A glutamate sat in the middle of the binding site on this HTH arsR-type domain-containing protein from Pseudomonadota, a negative charge on a helix otherwise rich in greasy side chains. The binder facing it was an antibody Fv. All structures and binding outcomes here were predicted by computer, not measured.

Target sequence: MTRIPKEKIISASEGLRAIAHEVRLSVLCNLLNGPMCVQELMEATGAAQSNLSQHLAKMRLMGVICNEKRGQQVYYRIANPAFSELVHALQNIYCPEMCKIAVKEG

Starting design: VH: EVQLVESGGGLVQPGGSLRLSCAASGFDVENRSIHWVRQAPGKGLEWVGWILAFFLLTNYADSVKGRFTISADTSKNTAYLQMNSLRAEDTAVYYCARLKLLYSSGGKASFFFVYWGQGTLVTVSS VL: DIQMTQSPSSLSASVGDRVTITCRASQDIYDRLAWYQQKPGKAPKLLIYSADNLLSGVPSRFSGSGSGTDFTLTISSLQPEDFATYYCQQNLKLPWTFGQGTKVEIK

This is the structural model for those sequences.
Amino acid sequence: MTRIPKEKIISASEGLRAIAHEVRLSVLCNLLNGPMCVQELMEATGAAQSNLSQHLAKMRLMGVICNEKRGQQVYYRIANPAFSELVHALQNIYCPEMCKIAVKEG
Amino acid sequence: EVQLVESGGGLVQPGGSLRLSCAASGFDVENRSIHWVRQAPGKGLEWVGWILAFFLLTNYADSVKGRFTISADTSKNTAYLQMNSLRAEDTAVYYCARLKLLYSSGGKASFFFVYWGQGTLVTVSS
Amino acid sequence: DIQMTQSPSSLSASVGDRVTITCRASQDIYDRLAWYQQKPGKAPKLLIYSADNLLSGVPSRFSGSGSGTDFTLTISSLQPEDFATYYCQQNLKLPWTFGQGTKVEIK
């Protein structure tokens, strides 16, 4: 049997906390399909820019997403592929339509 | 450059145990799931289970649940399939496999088994 | 669990023939369907993903169609190297399940 180092348990817990929010899950679902800029994420998630920016900043800080500049625009993508696989697993548990539901800011 | 190599197969008696290894290269086992798929001689493919080590997630087919355990040693970049209480129907070639995210013409993404090892044979016989 | 049923279980065909293999899911799986080719002694090889997308490097004589519960793999002009067993697989829900396979034999 494998003994799990405490730091791995903490890291996994921090990763789950980083996505445990309706806006952040919607961001991940949309980024599964490829990089997106802030305006595209606003349209897809239904979140206001200031609210979305706060969530994106948190997700970047926690290593969930990263960004890259393409000309004058900033695109976001999933940084650690484990989160792509996690979102896919959540679709397997809940439903394939989970990622297409826009989330109203609230 | 992505490679998976299974090892540890062999002959074992019913009720016995065996541990298979899946050595990975070209990616980190911590950040990508490893799946086990088996194929009984002359039969089709059966998904056995998976591990996503980063989140400490595992899941198993009902046929092996309680008897098989999947684990990973990220320092060795290797996944393991511990098989206990083996039965004759567990006789199979065991593959480890990794998913790749692929995009459809409509822009949607999903995961599919693109990377496979060569397999290792487990024979459960008295 | 989602059951995947392939038809036929085996078939014999000549080089140049058009071959059609079907796969039925026990429930709606949308386009979450893959087709694999497996030759004796080898691991499966992905051909078609998301029902109708050809993986890069796979010959264009292979094509897939369908959605929902009924899916089809077509080989437009069978070649000697296409002698193999073909499997469909759903990737909608765990446990991921495969069809029982279709063995294509050359006459």

Numbering runs sequentially along each chain, without an antibody scheme, and makes that target glutamate E85. Binder residues are marked heavy or light. Each step made replacements in the parent, the best design up to that point.

## Step 1: heavy F55L and light K93N

Heavy F55 nestled among target G15, L16, A82, F83 and L86, while light K93 grazed target N92. Replacing both was predicted to weaken binding, and the pair was dropped. The asparagine still grazed N92, but the leucine lost G15 and L16, suggesting it was too small to bridge the two target helices.

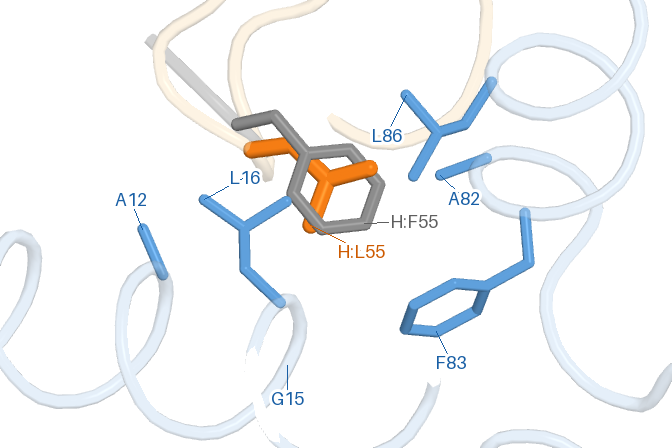
Heavy F55L, with the old side chain in gray, the new one in orange, and target residues including G15, L16, F83 and L86 in blue. Only one of the repeated predictions is pictured each time, with dashes for its possible hydrogen bonds; the text counts only contacts that most of the models share.

## Step 2: heavy K108H

Heavy K108, in CDR-H3, lay near another positive charge, target K100. Histidine scored about level with the parent and was not kept. It only brushed target N33, and any repulsion it relieved was apparently minor.

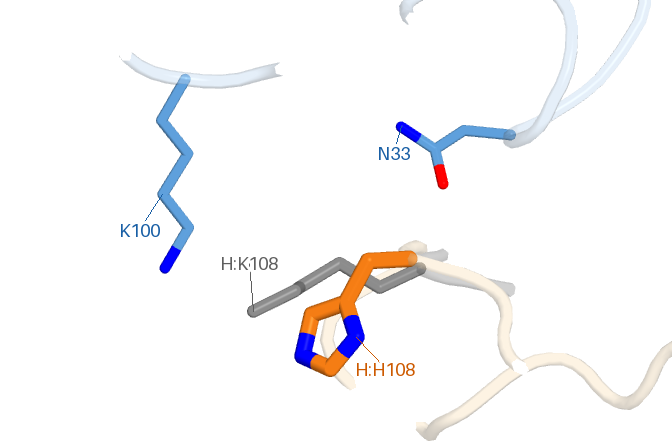
Heavy K108H beside target N33 and K100.

## Step 3: heavy F111L and light W96Y

Heavy F111 covered target S84, E85 and H88, and light W96 also leaned on H88. Predicted binding was essentially unchanged, so the parent stayed. The leucine retained only H88, while the tyrosine hydrogen-bonded to target H88 and N92. Light R32 gained contact with target P96, and heavy S110 lost its bond to H88. Gains and losses may have cancelled.

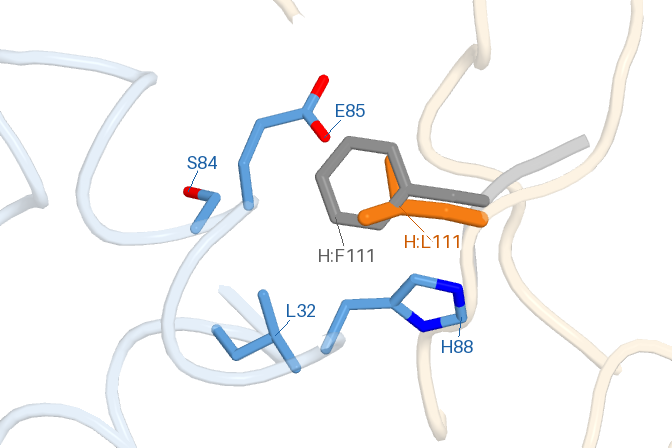
Heavy F111L with target L32, S84, E85 and H88.

## Step 4: light R32S

Light R32, in CDR-L1, skimmed target H88, Q91 and P96. Serine was expected to neither help nor hurt, and was left behind. It made no lasting target contact, and although other contacts shifted, the arginine seemed dispensable.

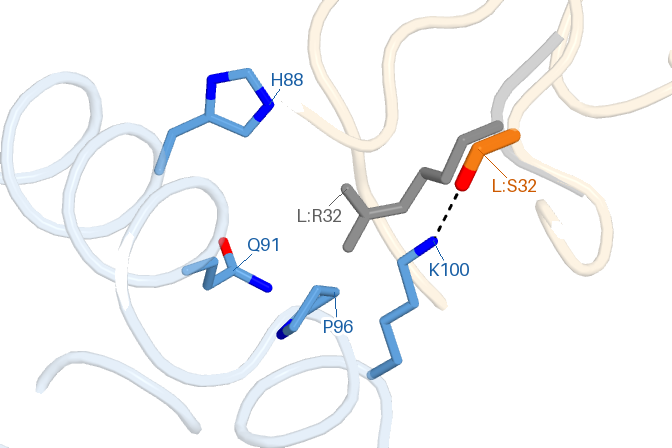
Light R32S near target H88, Q91, P96 and K100.

## Step 5: light R32D

The same arginine, with its faint contacts, became aspartate, reversing the charge. This scored much like the parent, which remained in place. The aspartate also found no stable partner, so charge probably mattered little at this edge.

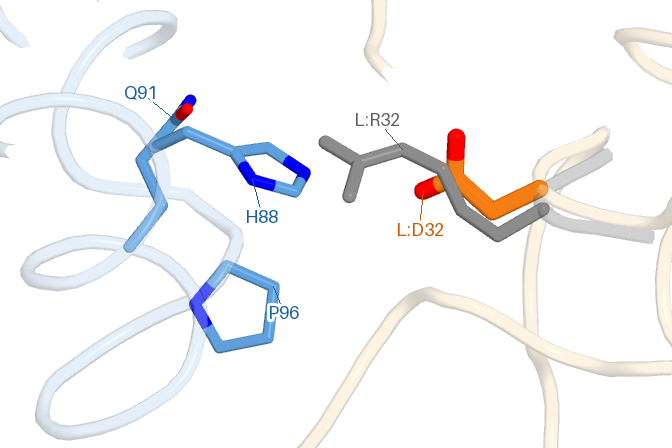
Light R32D near target H88, Q91 and P96.

## Step 6: heavy S33D and F55L

Heavy S33 hydrogen-bonded to target E85 through both backbone and side chain, and heavy F55 filled the patch between target L16 and L86. The pair was predicted to impair binding severely and was discarded. No reliable pose emerged. An aspartate facing E85 plausibly added charge repulsion to the loss of the ring, though S33D was not tested alone.

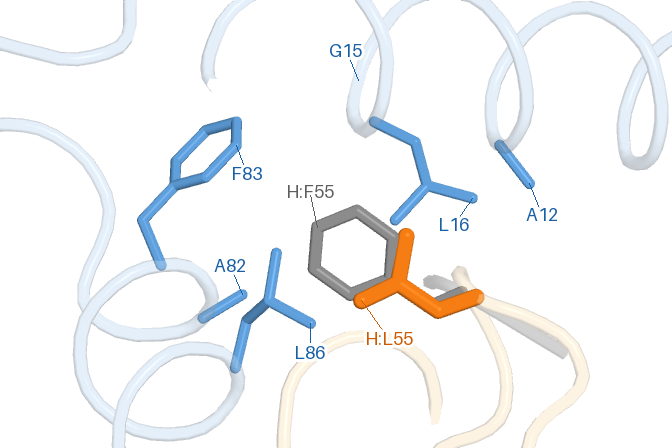
Heavy F55L among target G15, L16, A82, F83 and L86.

## Step 7: heavy F55L

This time the phenylalanine spanning target L16 and L86 was the only residue replaced. The variant scored below the parent and was set aside. Leucine held on to L86 alone. This replacement thus carried a cost by itself, probably because a branched side chain could not cover the surface that the broad ring did.

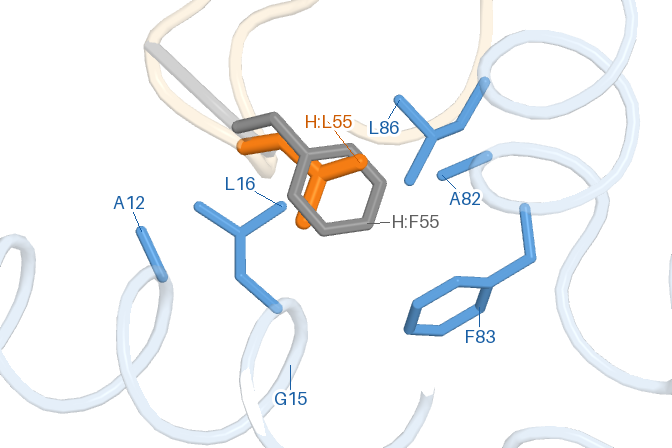
Heavy F55L against target A12, G15, L16, A82, F83 and L86.

## Step 8: heavy K108P

The lysine near target K100 became proline, which restricts the backbone. Predicted binding hardly moved, and the parent was retained. Proline just reached target N33, and heavy N31 gained a hydrogen bond to target N80. As with histidine, the result suggested a tolerant loop position.

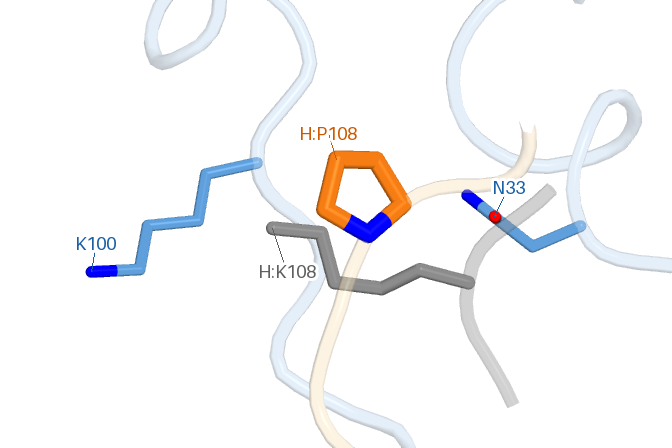
Heavy K108P beside target N33 and K100.

## Step 9: heavy R32V and F111R

Heavy R32 rested on target P81, and heavy F111 on target S84, E85 and H88. Together the replacements were expected to hurt, and neither was kept.

The new arginine stayed against H88, formed a salt bridge with E85 and hydrogen-bonded to target N92. However, the valine lost P81, heavy L101 left target L32, and heavy S110 lost its bond to H88. Burying a charge means stripping away water, and the new bonds may not have repaid that cost and the lost packing.

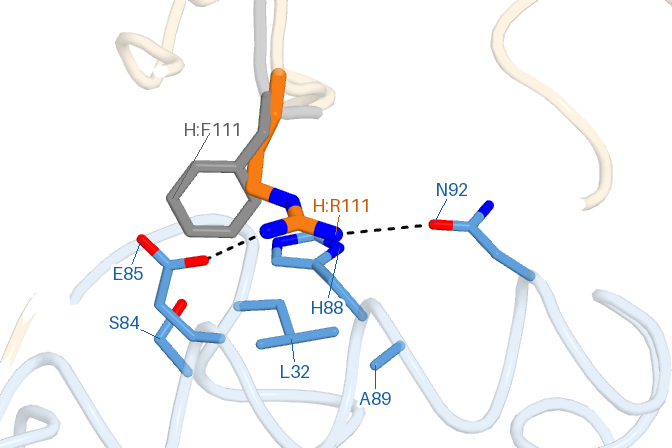
Heavy F111R with target residues including S84, E85, H88 and N92.

## Step 10: heavy F55N and light L94N

Asparagine replaced both heavy F55, in its patch around target F83, and light L94, which lightly touched target N92. The variant scored far below the parent and was rejected. With no dependable pose, its contacts could not be read. A small polar amide would probably suit the greasy patch poorly, but the light replacement may have contributed too.

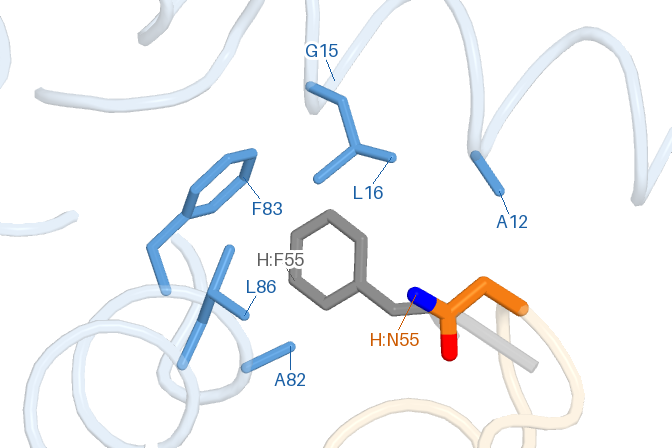
Heavy F55N, laid onto the parent's pose, with target G15, L16, A82, F83 and L86.

## Step 11: heavy F54K and light Y30S

Heavy F54 lay against target A82 and F83, and light Y30 against target P96. Removing both rings left predicted binding about the same, so the parent stood. The serine lost its hold, but the lysine kept both contacts and added target N80. Its long hydrocarbon stem may have substituted for the ring.

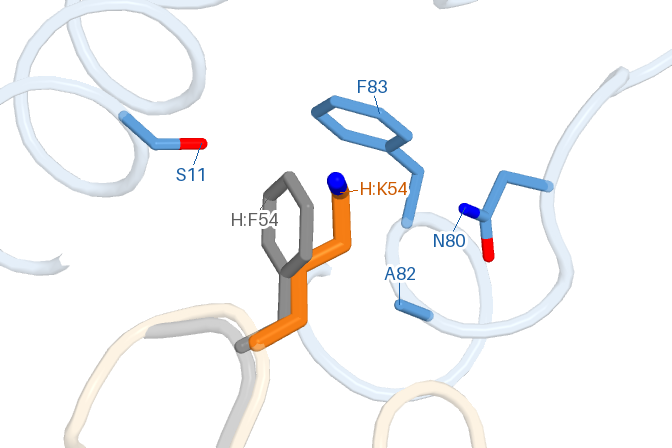
Heavy F54K near target S11, N80, A82 and F83.

## Step 12: heavy S33L

Heavy S33, with its backbone and side-chain hydrogen bonds to target E85, became leucine. This was predicted to strengthen binding, and the variant became the parent.

Leucine kept the backbone bond and pressed against E85, while neighbouring heavy R32 gained a salt bridge to that glutamate. Heavy L52 moved from target A82 to L86, and some packing on target P81 and L32 was lost. A closer fit around E85 probably outweighed the missing hydroxyl.

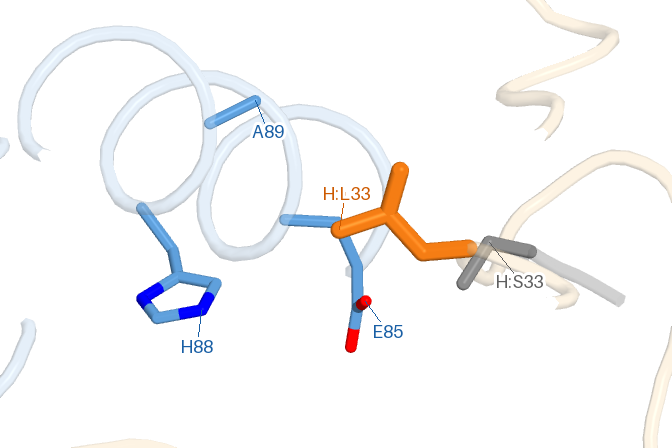
Heavy S33L with target E85, H88 and A89.

## Step 13: heavy R32Y and F54K

In the new parent, heavy R32 touched target P81 and salt-bridged to E85, while heavy F54 touched target A82. The two replacements were expected to help, and both were carried forward.

Tyrosine lay against P81 and E85 without the salt bridge, lysine kept A82, and heavy L33 reached target A89. Snugger packing may have compensated for the lost charge pair, but neither replacement could be credited alone.

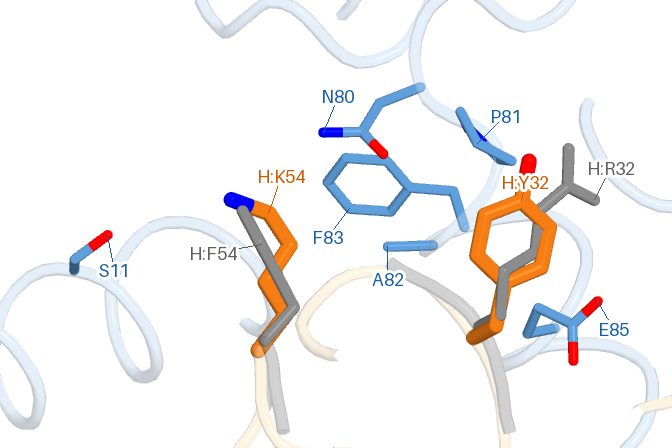
Heavy R32Y and F54K with target residues including P81, A82, F83 and E85.

## Step 14: heavy L52R

Heavy L52, in CDR-H2, sat against target E85 and L86. Arginine was predicted to weaken binding sharply and was not adopted. No trustworthy pose remained. Despite the nearby glutamate, a long charged side chain probably could not fit where leucine had been tucked against L86.

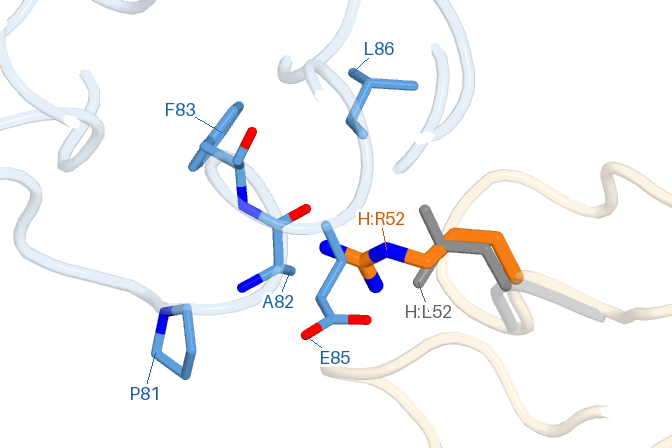
Heavy L52R near target P81, A82, F83, E85 and L86.

## Step 15: heavy L101I and light L94F

Heavy L101 by now only grazed target L32, while light L94 rested on target N92. The pair was predicted to improve binding and was kept.

Isoleucine remained marginal, whereas phenylalanine spread across target A89, N92 and I93 and made a backbone-to-backbone hydrogen bond with N92. Light W96 also bonded to N92, and heavy A109 and F111 closed onto target L32, although a few contacts elsewhere disappeared. The ring's wider reach offered a plausible explanation, but the two replacements were never separated.

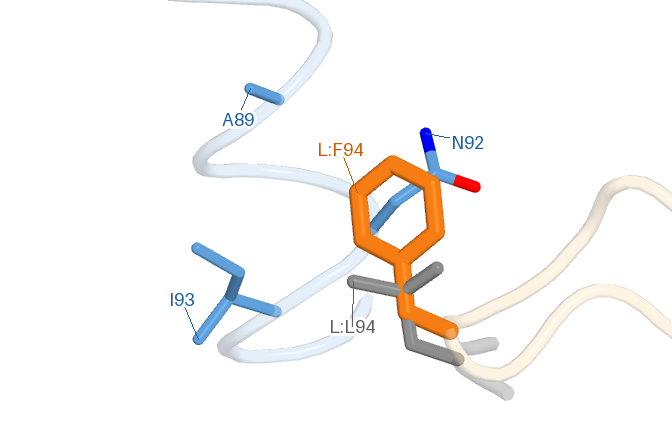
Light L94F against target A89, N92 and I93.

## What this target wants from a binder

The best design carried heavy R32Y, S33L, F54K and L101I with light L94F, and scored far above the start.

Final design: VH: EVQLVESGGGLVQPGGSLRLSCAASGFDVENYLIHWVRQAPGKGLEWVGWILAKFLLTNYADSVKGRFTISADTSKNTAYLQMNSLRAEDTAVYYCARLKILYSSGGKASFFFVYWGQGTLVTVSS VL: DIQMTQSPSSLSASVGDRVTITCRASQDIYDRLAWYQQKPGKAPKLLIYSADNLLSGVPSRFSGSGSGTDFTLTISSLQPEDFATYYCQQNLKFPWTFGQGTKVEIK

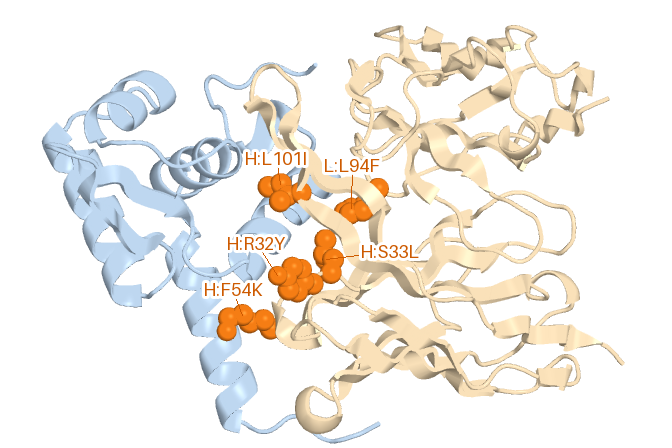
The whole final complex, with the target in pale blue, the binder in pale orange and side chains that differ from the start as orange spheres.

The predictions favored hydrophobic coverage of the target's helices. In CDR-H2, that meant phenylalanine at heavy 55, bridging target L16 and the F83–L86 patch, and leucine at heavy 52. Heavy W50 and L56 extended this surface but were never varied.

Around target E85, they favored leucine at heavy 33 with its backbone hydrogen bond intact. Aromatic rings at heavy 32, over target P81 and E85, and at light 94, over target A89, N92 and I93, each arrived in a favorable pair. Heavy F111 and light W96 covered target H88, where a leucine and tyrosine combination also served.

The predictions argued against a smaller or polar residue at heavy 55 and arginine at heavy 52. Pairs containing aspartate at heavy 33 or arginine at heavy 111 also fared poorly, while replacements at heavy 108 and light 32 made little difference. A salt bridge to target E85 was no guarantee of better predicted binding, and the best design held that glutamate with packing and a backbone hydrogen bond.